# Reshaping a minibinder against GTP cyclohydrolase 1 feedback regulatory protein

The surface covered by this binder ran from a short helix on the target, through a loop bearing an aspartate, and onto a neighbouring strand. The target was an animal GTP cyclohydrolase 1 feedback regulatory protein, and the binder was an 87-residue miniprotein. Every structure and outcome here came from computation, not from experiment.

Target sequence: MPYIIISVQIRTEHGPTFCGDKDSDVNLMCYLDAVKFQDVGQNFIEYRSPHPPRIIMDKLETVGYKVVSCAGCGQTVIWTLHKD

Starting binder: SNLAEMAKAKRERAKRVARRLLRDPNLSPKERAQLERILRLAEEGKAEAVPREGPDGPEYLLQGSDEDGNYVEVDVSKHRPAVEAEQ

Modelled complex:
């Protein structure tokens, strides 16, 4: 299933937005202006884009994704998008 | 694919911009090291130039990472244009 998850810490107007996971399509991640990122103390790799989440969602909609859910947990906001 | 062609263009631009910025004689040692790291990543296809709106018009963020996710960025808005006043 072609899902992508994006997340931000709190409501940042300037990004960053975290996208996908280590298995994400590198060309899609490049389209989102995202590169691999592992923060200090983090034991996983994800992609990090400098864009705010609105721009990321606009780019994803252009290539056929739709937001199907949004959730907040602590300081994190998470969107799940799906492409048919 | 079109996405692959766009990715290639962003990587080639990262090399050009990093090389231009490295010609600035006023770079601090830290700034020079970051730009040299970006250039090495770009030569490996692991860095890209991200266009962004700057206060004086269009500019770039250079970003890259190695295979382990070790990230580096250079905000081009903090550097003067490649045209230097004393040259």
């Amino acid at each position: 299933m072609p899902y992508i998850i994006i997340s931000v810490q709190i409501r940042t107007e300037h990004g960053p937005t975290f996208c996908g996971d280590k298995d994400s399509d590198v060309n899609l991640m490049c389209y989102l202006d995202a590169v691999k990122f592992q923060d200090v103390g983090q034991n996983f790799i994800e992609y990090r884009s400098p864009h705010p989440p609105r721009i990321i969602m606009d780019k994803l909609e252009t290539v056929g994704y739709k937001v199907v859910s949004c959730a907040g947990c602590g300081q994190t906001v998470i969107w799940t998008l799906h492409k048919d | 694919s079109n996405l692959a062609e766009m990715a290639k263009a962003k990587r080639e631009r990262a090399k050009r911009v990093a090389r231009r910025l490295l010609r600035d004689p006023n770079l601090s040692p830290k700034e020079r090291a970051q730009l040299e790291r970006i250039l090495r990543l770009a030569e490996e296809g692991k860095a890209e130039a991200v266009p962004r709106e700057g206060p004086d018009g269009p500019e770039y963020l250079l970003q890259g990472s190695d295979e382990d996710g070790n990230y580096v960025e250079v905000d081009v808005s903090k550097h003067r244009p490649a045209v230097e006043a004393e040259q």

The binder's first helix lay against target N27, C30 and Y31, while its sheet met target D33, the V35 to Q38 stretch, R48 and P50. Each mutant was built on the best binder so far, called the working design, and judged against it.

## The sheet and its surroundings

The first mutant swapped A to S at position 4, S to A at position 65 and Y to W at position 71. Binder A4 had grazed target N27, S65 had hydrogen-bonded to the backbone of target K36, and Y71 had rested on target V35 and F37 while hydrogen-bonding to R48. The mutant's affinity was estimated to be far lower than that of the working design, and it could not be placed reliably on the target. Losing the hydroxyls at 65 and 71 may have cost hydrogen bonds, but no swap could be blamed individually.

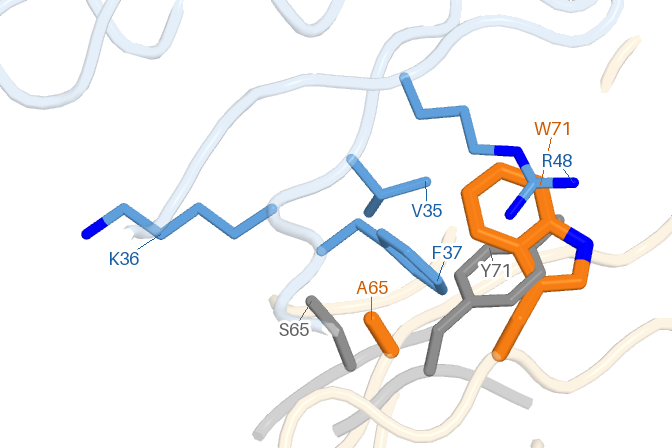
Y to W at position 71 and S to A at position 65, near target V35, K36, F37 and R48, with old side chains gray, new ones orange and target residues blue. These views use one predicted model apiece and draw its polar contacts as dashes; the text counts only contacts that most of the models share.

Next came A to L at position 4, D to T at position 66 and G to K at position 69. Binder A4 and D66 had only brushed target N27 and K36, respectively, while G69 had made a backbone hydrogen bond with target Q38. The predicted effect on binding was a large reduction, with no dependable binding position. Glycine allows backbone shapes that other residues resist, so lysine may have strained the link to Q38.

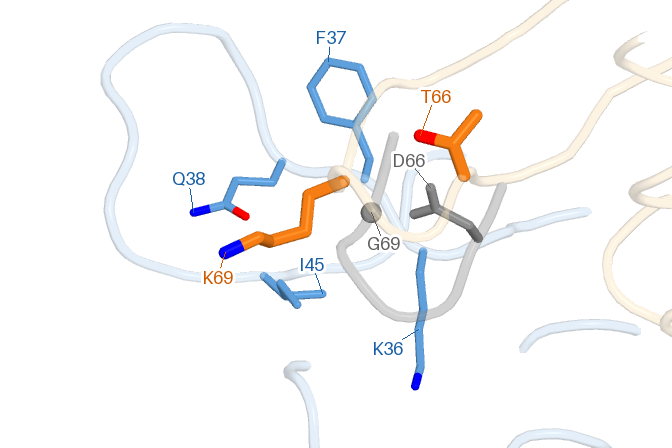
G to K at position 69 and D to T at position 66, laid onto the earlier pose beside target K36, F37, Q38 and I45.

A lone swap, A to I at position 82, altered a site in the binder's third helix that had no lasting contact with the target. Honestly, this mutant looked like an improvement in the model, and it became the working design. I82 also stayed clear of the target, although binder S65 now leaned on target V35. The contacts did not really explain the gain, which may have been indirect.

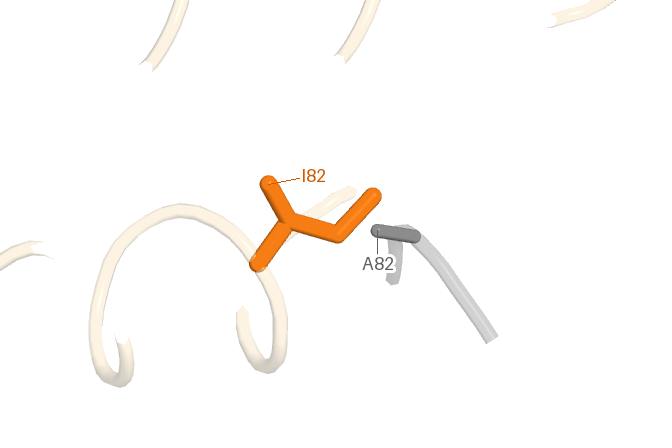
A to I at position 82, with the old binder laid onto the new pose and no target residue near enough to draw.

## The helix tip and the sheet face

The swap of L to Y at position 3 replaced a leucine that had nestled against target N27, L28 and Y31. Predicted engagement of the target persisted essentially unchanged, so the working design stayed. The tyrosine kept those neighbours and reached target V63, while binder E48 slipped off target D33. The site evidently had room for a ring, though the extra reach alone brought no clear benefit.

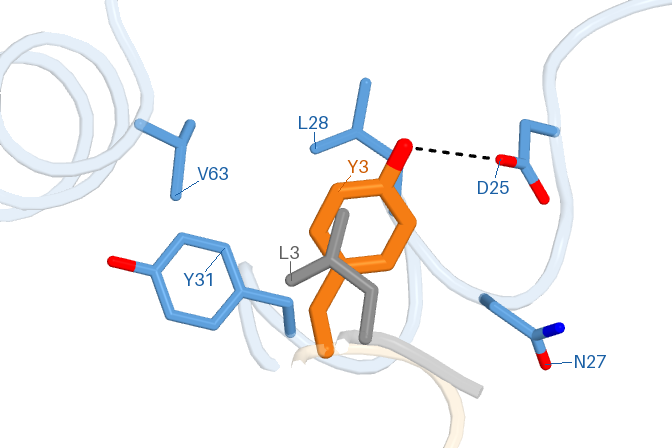
L to Y at position 3, among target D25, N27, L28, Y31 and V63.

L to Y at position 3 was then combined with D to E at position 24 and Q to L at position 63. Besides the L3 contacts just described, this involved binder D24, away from the target, and Q63, which had touched target V35 and hydrogen-bonded to the backbone of D33. Affinity was estimated to be lower than that of the working design. Binder Y3 and R11 gained hydrogen bonds to target D25 and N27, respectively, but L63 met only target P50, and binder Y71 no longer rested against R48. Because the tyrosine alone had been neutral and E24 stayed remote, the lost glutamine amide was the likeliest cause.

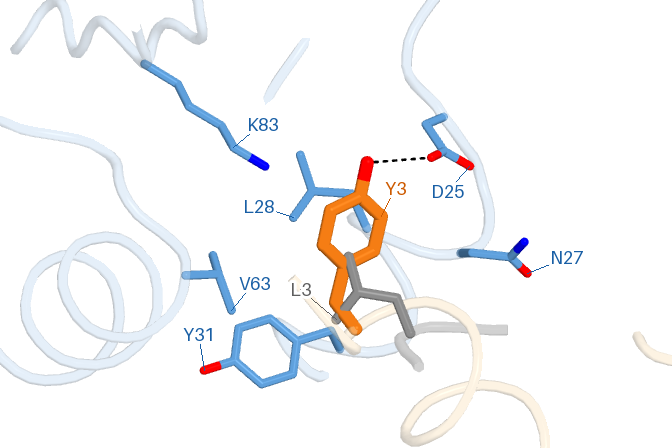
L to Y at position 3, with target D25, N27, L28, Y31, V63 and K83.

Another mutant changed only Y to D at position 71, where the ring had covered target V35, F37 and R48 and had hydrogen-bonded to that arginine. The computed effect on binding was a steep reduction, and no credible complex emerged. Aspartate might in principle pair with arginine, but it was probably too short and too polar to replace a ring on the greasy V35 and F37 patch.

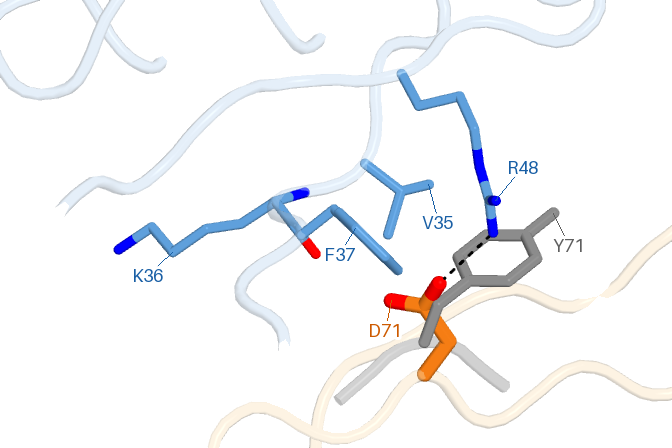
Y to D at position 71, facing target V35, K36, F37 and R48.

## Around target C30 and D33

The next mutant carried A to M at position 7, R to Y at position 11 and Q to F at position 63. Binder A7 had sat against target N27 and C30, R11 had skimmed V26, N27 and C30, and Q63 had held the D33 backbone beside V35. In the prediction, this looked like a long step backward, with no settled placement on the target. Methionine may have crowded the two helices, and phenylalanine could not supply the glutamine's hydrogen bond.

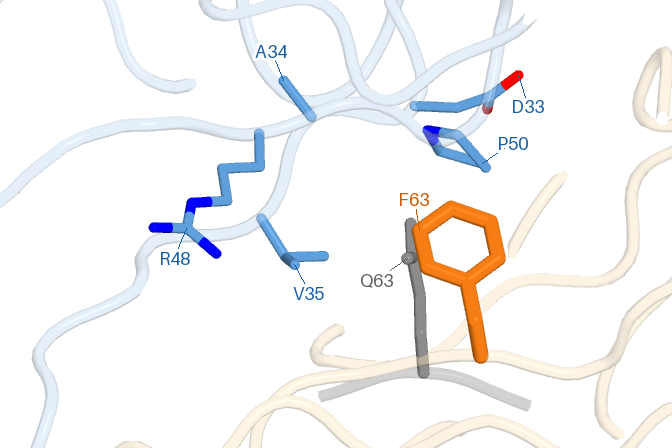
Q to F at position 63, near target D33, A34, V35, R48 and P50.

A to L at position 7 was tried with K to Y at position 10 and D to S at position 68. Binder A7 had fitted against target N27 and C30, and D68 had lightly touched Q38 and I45. Binder K10 had contacted target C30, hydrogen-bonded to its backbone and formed a salt bridge with D33. Modelled engagement waned sharply, leaving no trustworthy arrangement to inspect. Extra bulk at 7 and the missing positive charge at 10 were both plausible causes.

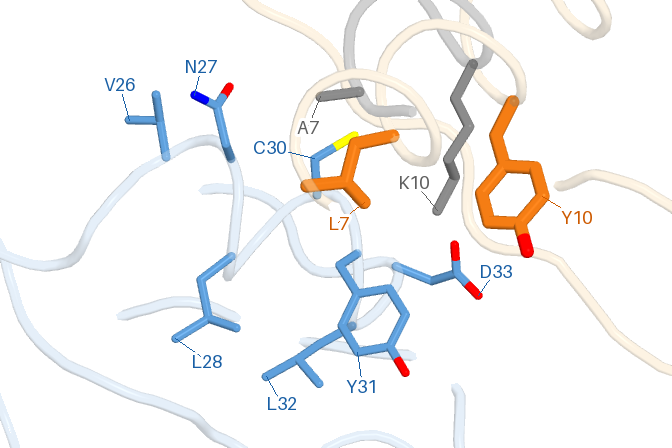
K to Y at position 10 and A to L at position 7, laid onto the earlier pose along target V26, N27, L28, C30, Y31, L32 and D33.

L to Y at position 3 then appeared with K to L at position 46 and E to V at position 48. Binder L3 had lain against target N27, L28 and Y31, K46 had made no regular contact, and E48 had touched target V35 and the like-charged D33. This mutant's affinity was estimated to be higher, and all three swaps entered the working design.

Binder Y3 hydrogen-bonded to target D25 and reached V63, L46 grazed V35, and V48 sat lightly by C30, D33 and V35. Binder R11 gained a hydrogen bond to target N27, while K10 lost its bond to the C30 backbone and moved against Y31, near the like-charged K59. Binder Y71 let go of target R48. Relief of the repulsion between E48 and D33 was an appealing explanation, but that swap was never tested alone.

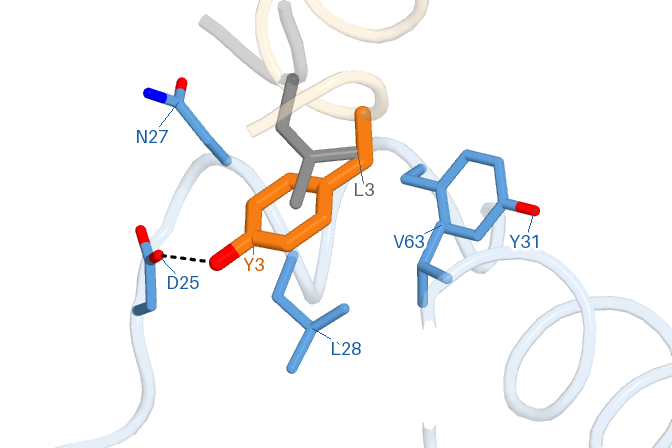
L to Y at position 3, beside target D25, N27, L28, Y31 and V63.

## The V35 and F37 patch and the periphery

The single swap of Y to S at position 71 removed a ring that now rested on target V35 and F37. The predicted effect on binding was a reduction. Serine only brushed F37, and binder Q63 lost its hydrogen bond to the target D33 backbone. As with aspartate, a small polar side chain apparently left the hydrophobic patch poorly covered.

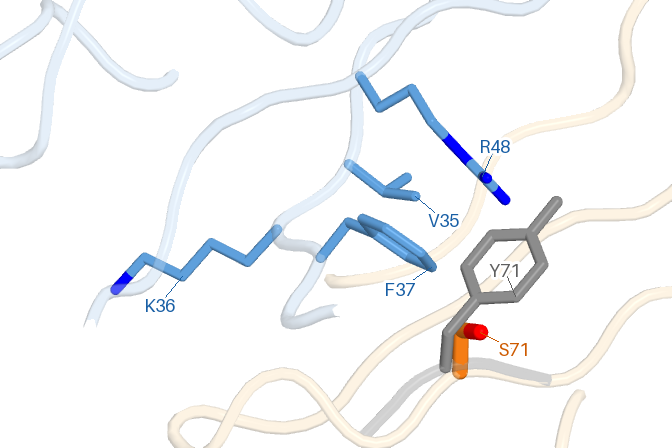
Y to S at position 71, opposite target V35, K36, F37 and R48.

The following mutant combined G to D at position 64, D to E at position 66 and Y to H at position 71. Binder G64 and D66 had been in faint contact with target V35 and K36, respectively, and Y71 had covered V35 and F37. Honestly, it looked like a major step backward in the model, which found no convincing way to seat it. Histidine is smaller and more polar than tyrosine, and a new charge at 64 may have disturbed the strand, but their effects could not be separated.

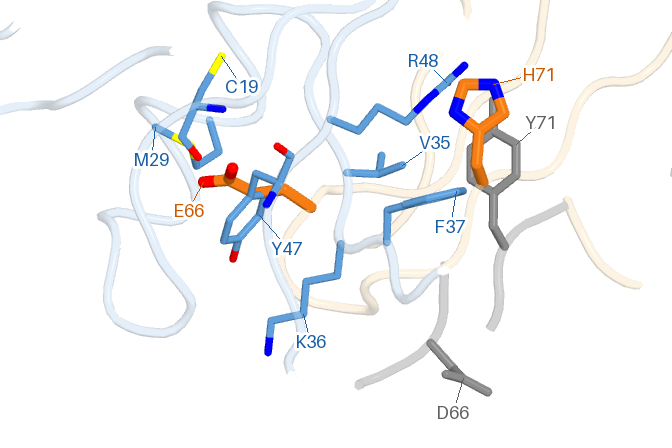
Y to H at position 71 and D to E at position 66, laid onto the earlier pose near target C19, M29, V35, K36, F37, Y47 and R48.

V to L at position 17 and P to V at position 51 changed binder residues that had made no persistent target contact. Predicted engagement intensified, and both swaps were carried forward. L17 remained off the interface, V51 just reached target H51, and binder Y71 recovered its hydrogen bond to target R48. Valine suits a strand better than proline does, so a steadier sheet was one possibility, though L17 could also have contributed.

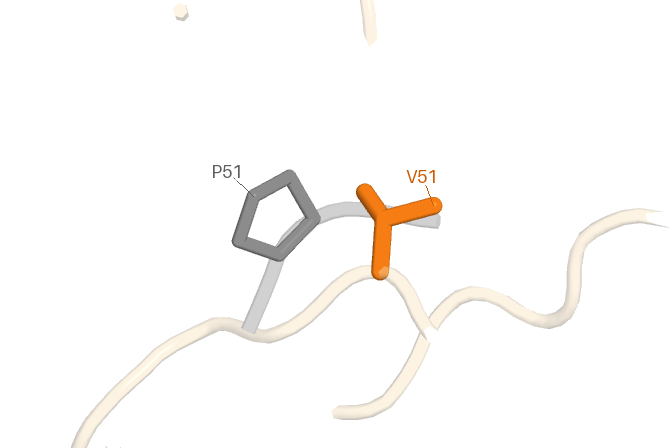
P to V at position 51, with no target residue close enough to draw.

D to E at position 24 and P to A at position 81 altered a loop and the third helix of the binder, both out of regular contact with the target. Affinity was estimated to be close to that of the working design, which was retained. Neither new residue engaged the target, consistent with the neutral result.

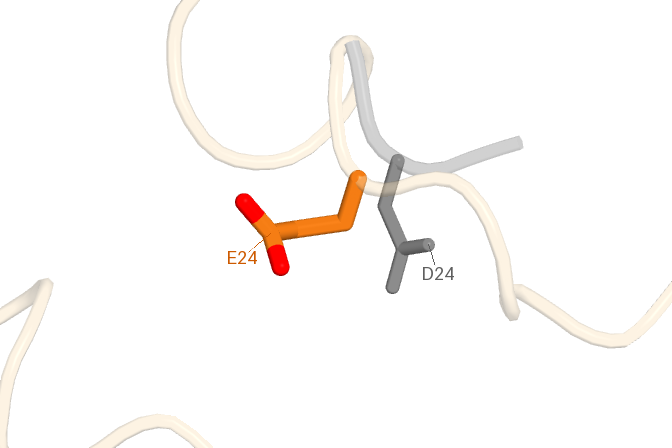
D to E at position 24, with no target residue within drawing range.

## The paired helices

Y to R at position 3 was paired with K to V at position 10. Binder Y3 had hydrogen-bonded to target D25 amid N27, L28, Y31 and V63, while K10 had lain along C30 and Y31 and bridged to D33. The computed effect on binding was a large reduction. The binder shifted to a different pose, with R3 by target Q9, F18 and F44 and salt-bridged to E46, and V10 against target P16. Removing the ring and the lysine together probably unseated the helix, and the new contacts did not compensate.

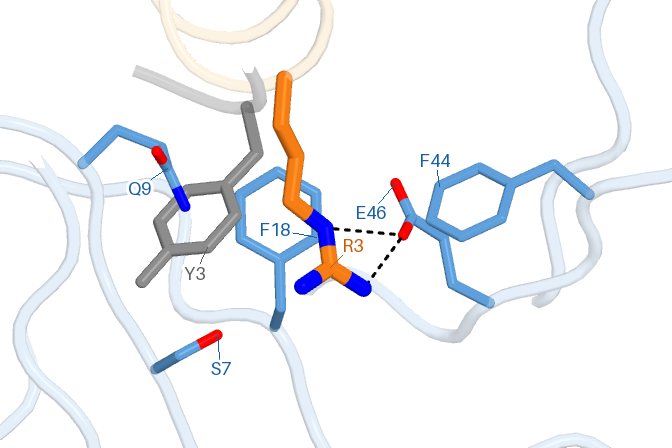
Y to R at position 3, with the old binder laid onto the new pose by target S7, Q9, F18, F44 and E46.

Another mutant took A to I at position 7 and A to N at position 49. Binder A7 had been tucked against target N27 and C30, and A49 had grazed D33. The prediction made it look like a big step backward, with no reliable docking position. Like methionine and leucine, isoleucine may have been too large for the gap between the helices, although each had been tested alongside other swaps.

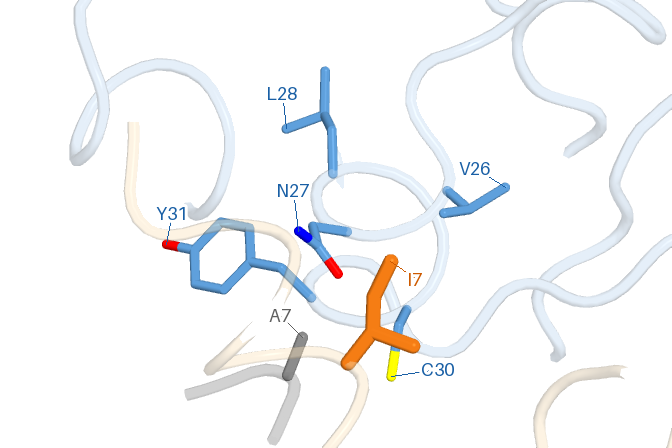
A to I at position 7, laid onto the earlier pose beside target V26, N27, L28, C30 and Y31.

A to D at position 4 came with P to Y at position 55. Binder A4 had touched target N27, while P55 had no stable partner. Modelled engagement persisted about unchanged, and neither swap was kept. D4 hydrogen-bonded to target N27 but sat near the like-charged D25, and Y55 met target H14. The added contacts may have been offset by repulsion, or may simply have mattered little.

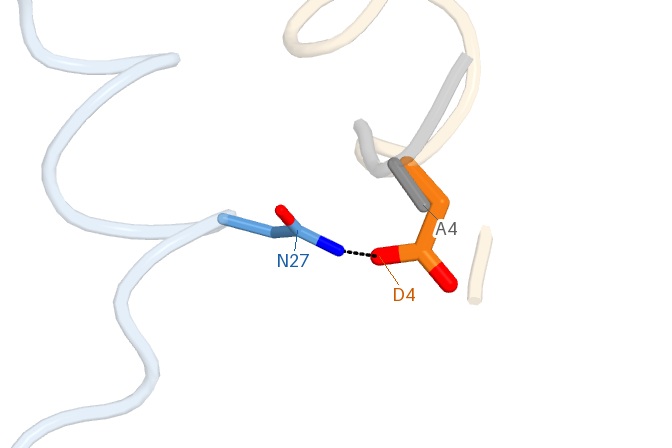
A to D at position 4, next to target N27.

Y to L at position 3 was tested with K to R at position 10. Binder Y3 had bonded to target D25 and touched N27, L28, Y31 and V63, and K10 had spanned C30 and Y31 while pairing with D33. Affinity was estimated to be lower than that of the working design. Leucine lost D25 and V63, while arginine kept the salt bridge but left Y31. Since leucine and tyrosine had earlier performed alike, arginine may have fitted less well, or the tyrosine may have mattered more in this background.

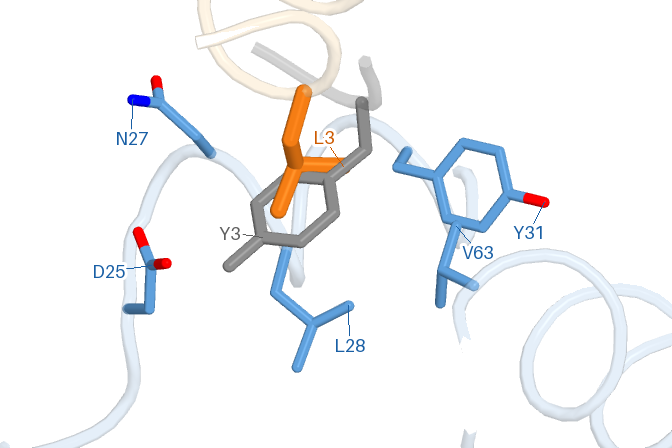
Y to L at position 3, among target D25, N27, L28, Y31 and V63.

## The whole interface

The best design overall emerged from the swaps at positions 17 and 51. It carried Y3, L17, L46, V48, V51 and I82, had a confidently modelled interface, and was predicted to bind far better than the starting binder.

Final binder: SNYAEMAKAKRERAKRLARRLLRDPNLSPKERAQLERILRLAEEGLAVAVVREGPDGPEYLLQGSDEDGNYVEVDVSKHRPIVEAEQ

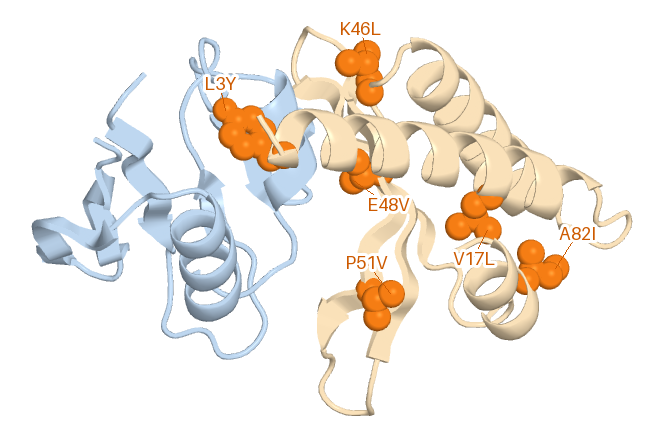
The final complex, with the target pale blue, the binder pale orange and the side chains that differ from the start as orange spheres.

Along the target's helix, the predictions favored leucine or tyrosine at binder position 3 against target L28 and Y31, a small alanine at 7 against N27 and C30, and lysine at 10 to pair with D33. Near that aspartate, they favored glutamine at binder position 63 for its backbone hydrogen bond and, less certainly, an uncharged residue at 48. Along the target's strand, the favored design kept S65 and E67 by target K36 and G69 by Q38.

The clearest predicted preference was for tyrosine at binder position 71, covering target V35 and F37, where small polar replacements fared poorly even alone. Combined swaps also cautioned against bulk at 7, loss of the charge at 10 and hydrophobic replacements at 63. Extra contacts did not guarantee a predicted gain, while some hydrophobic swaps outside the main interface brought one.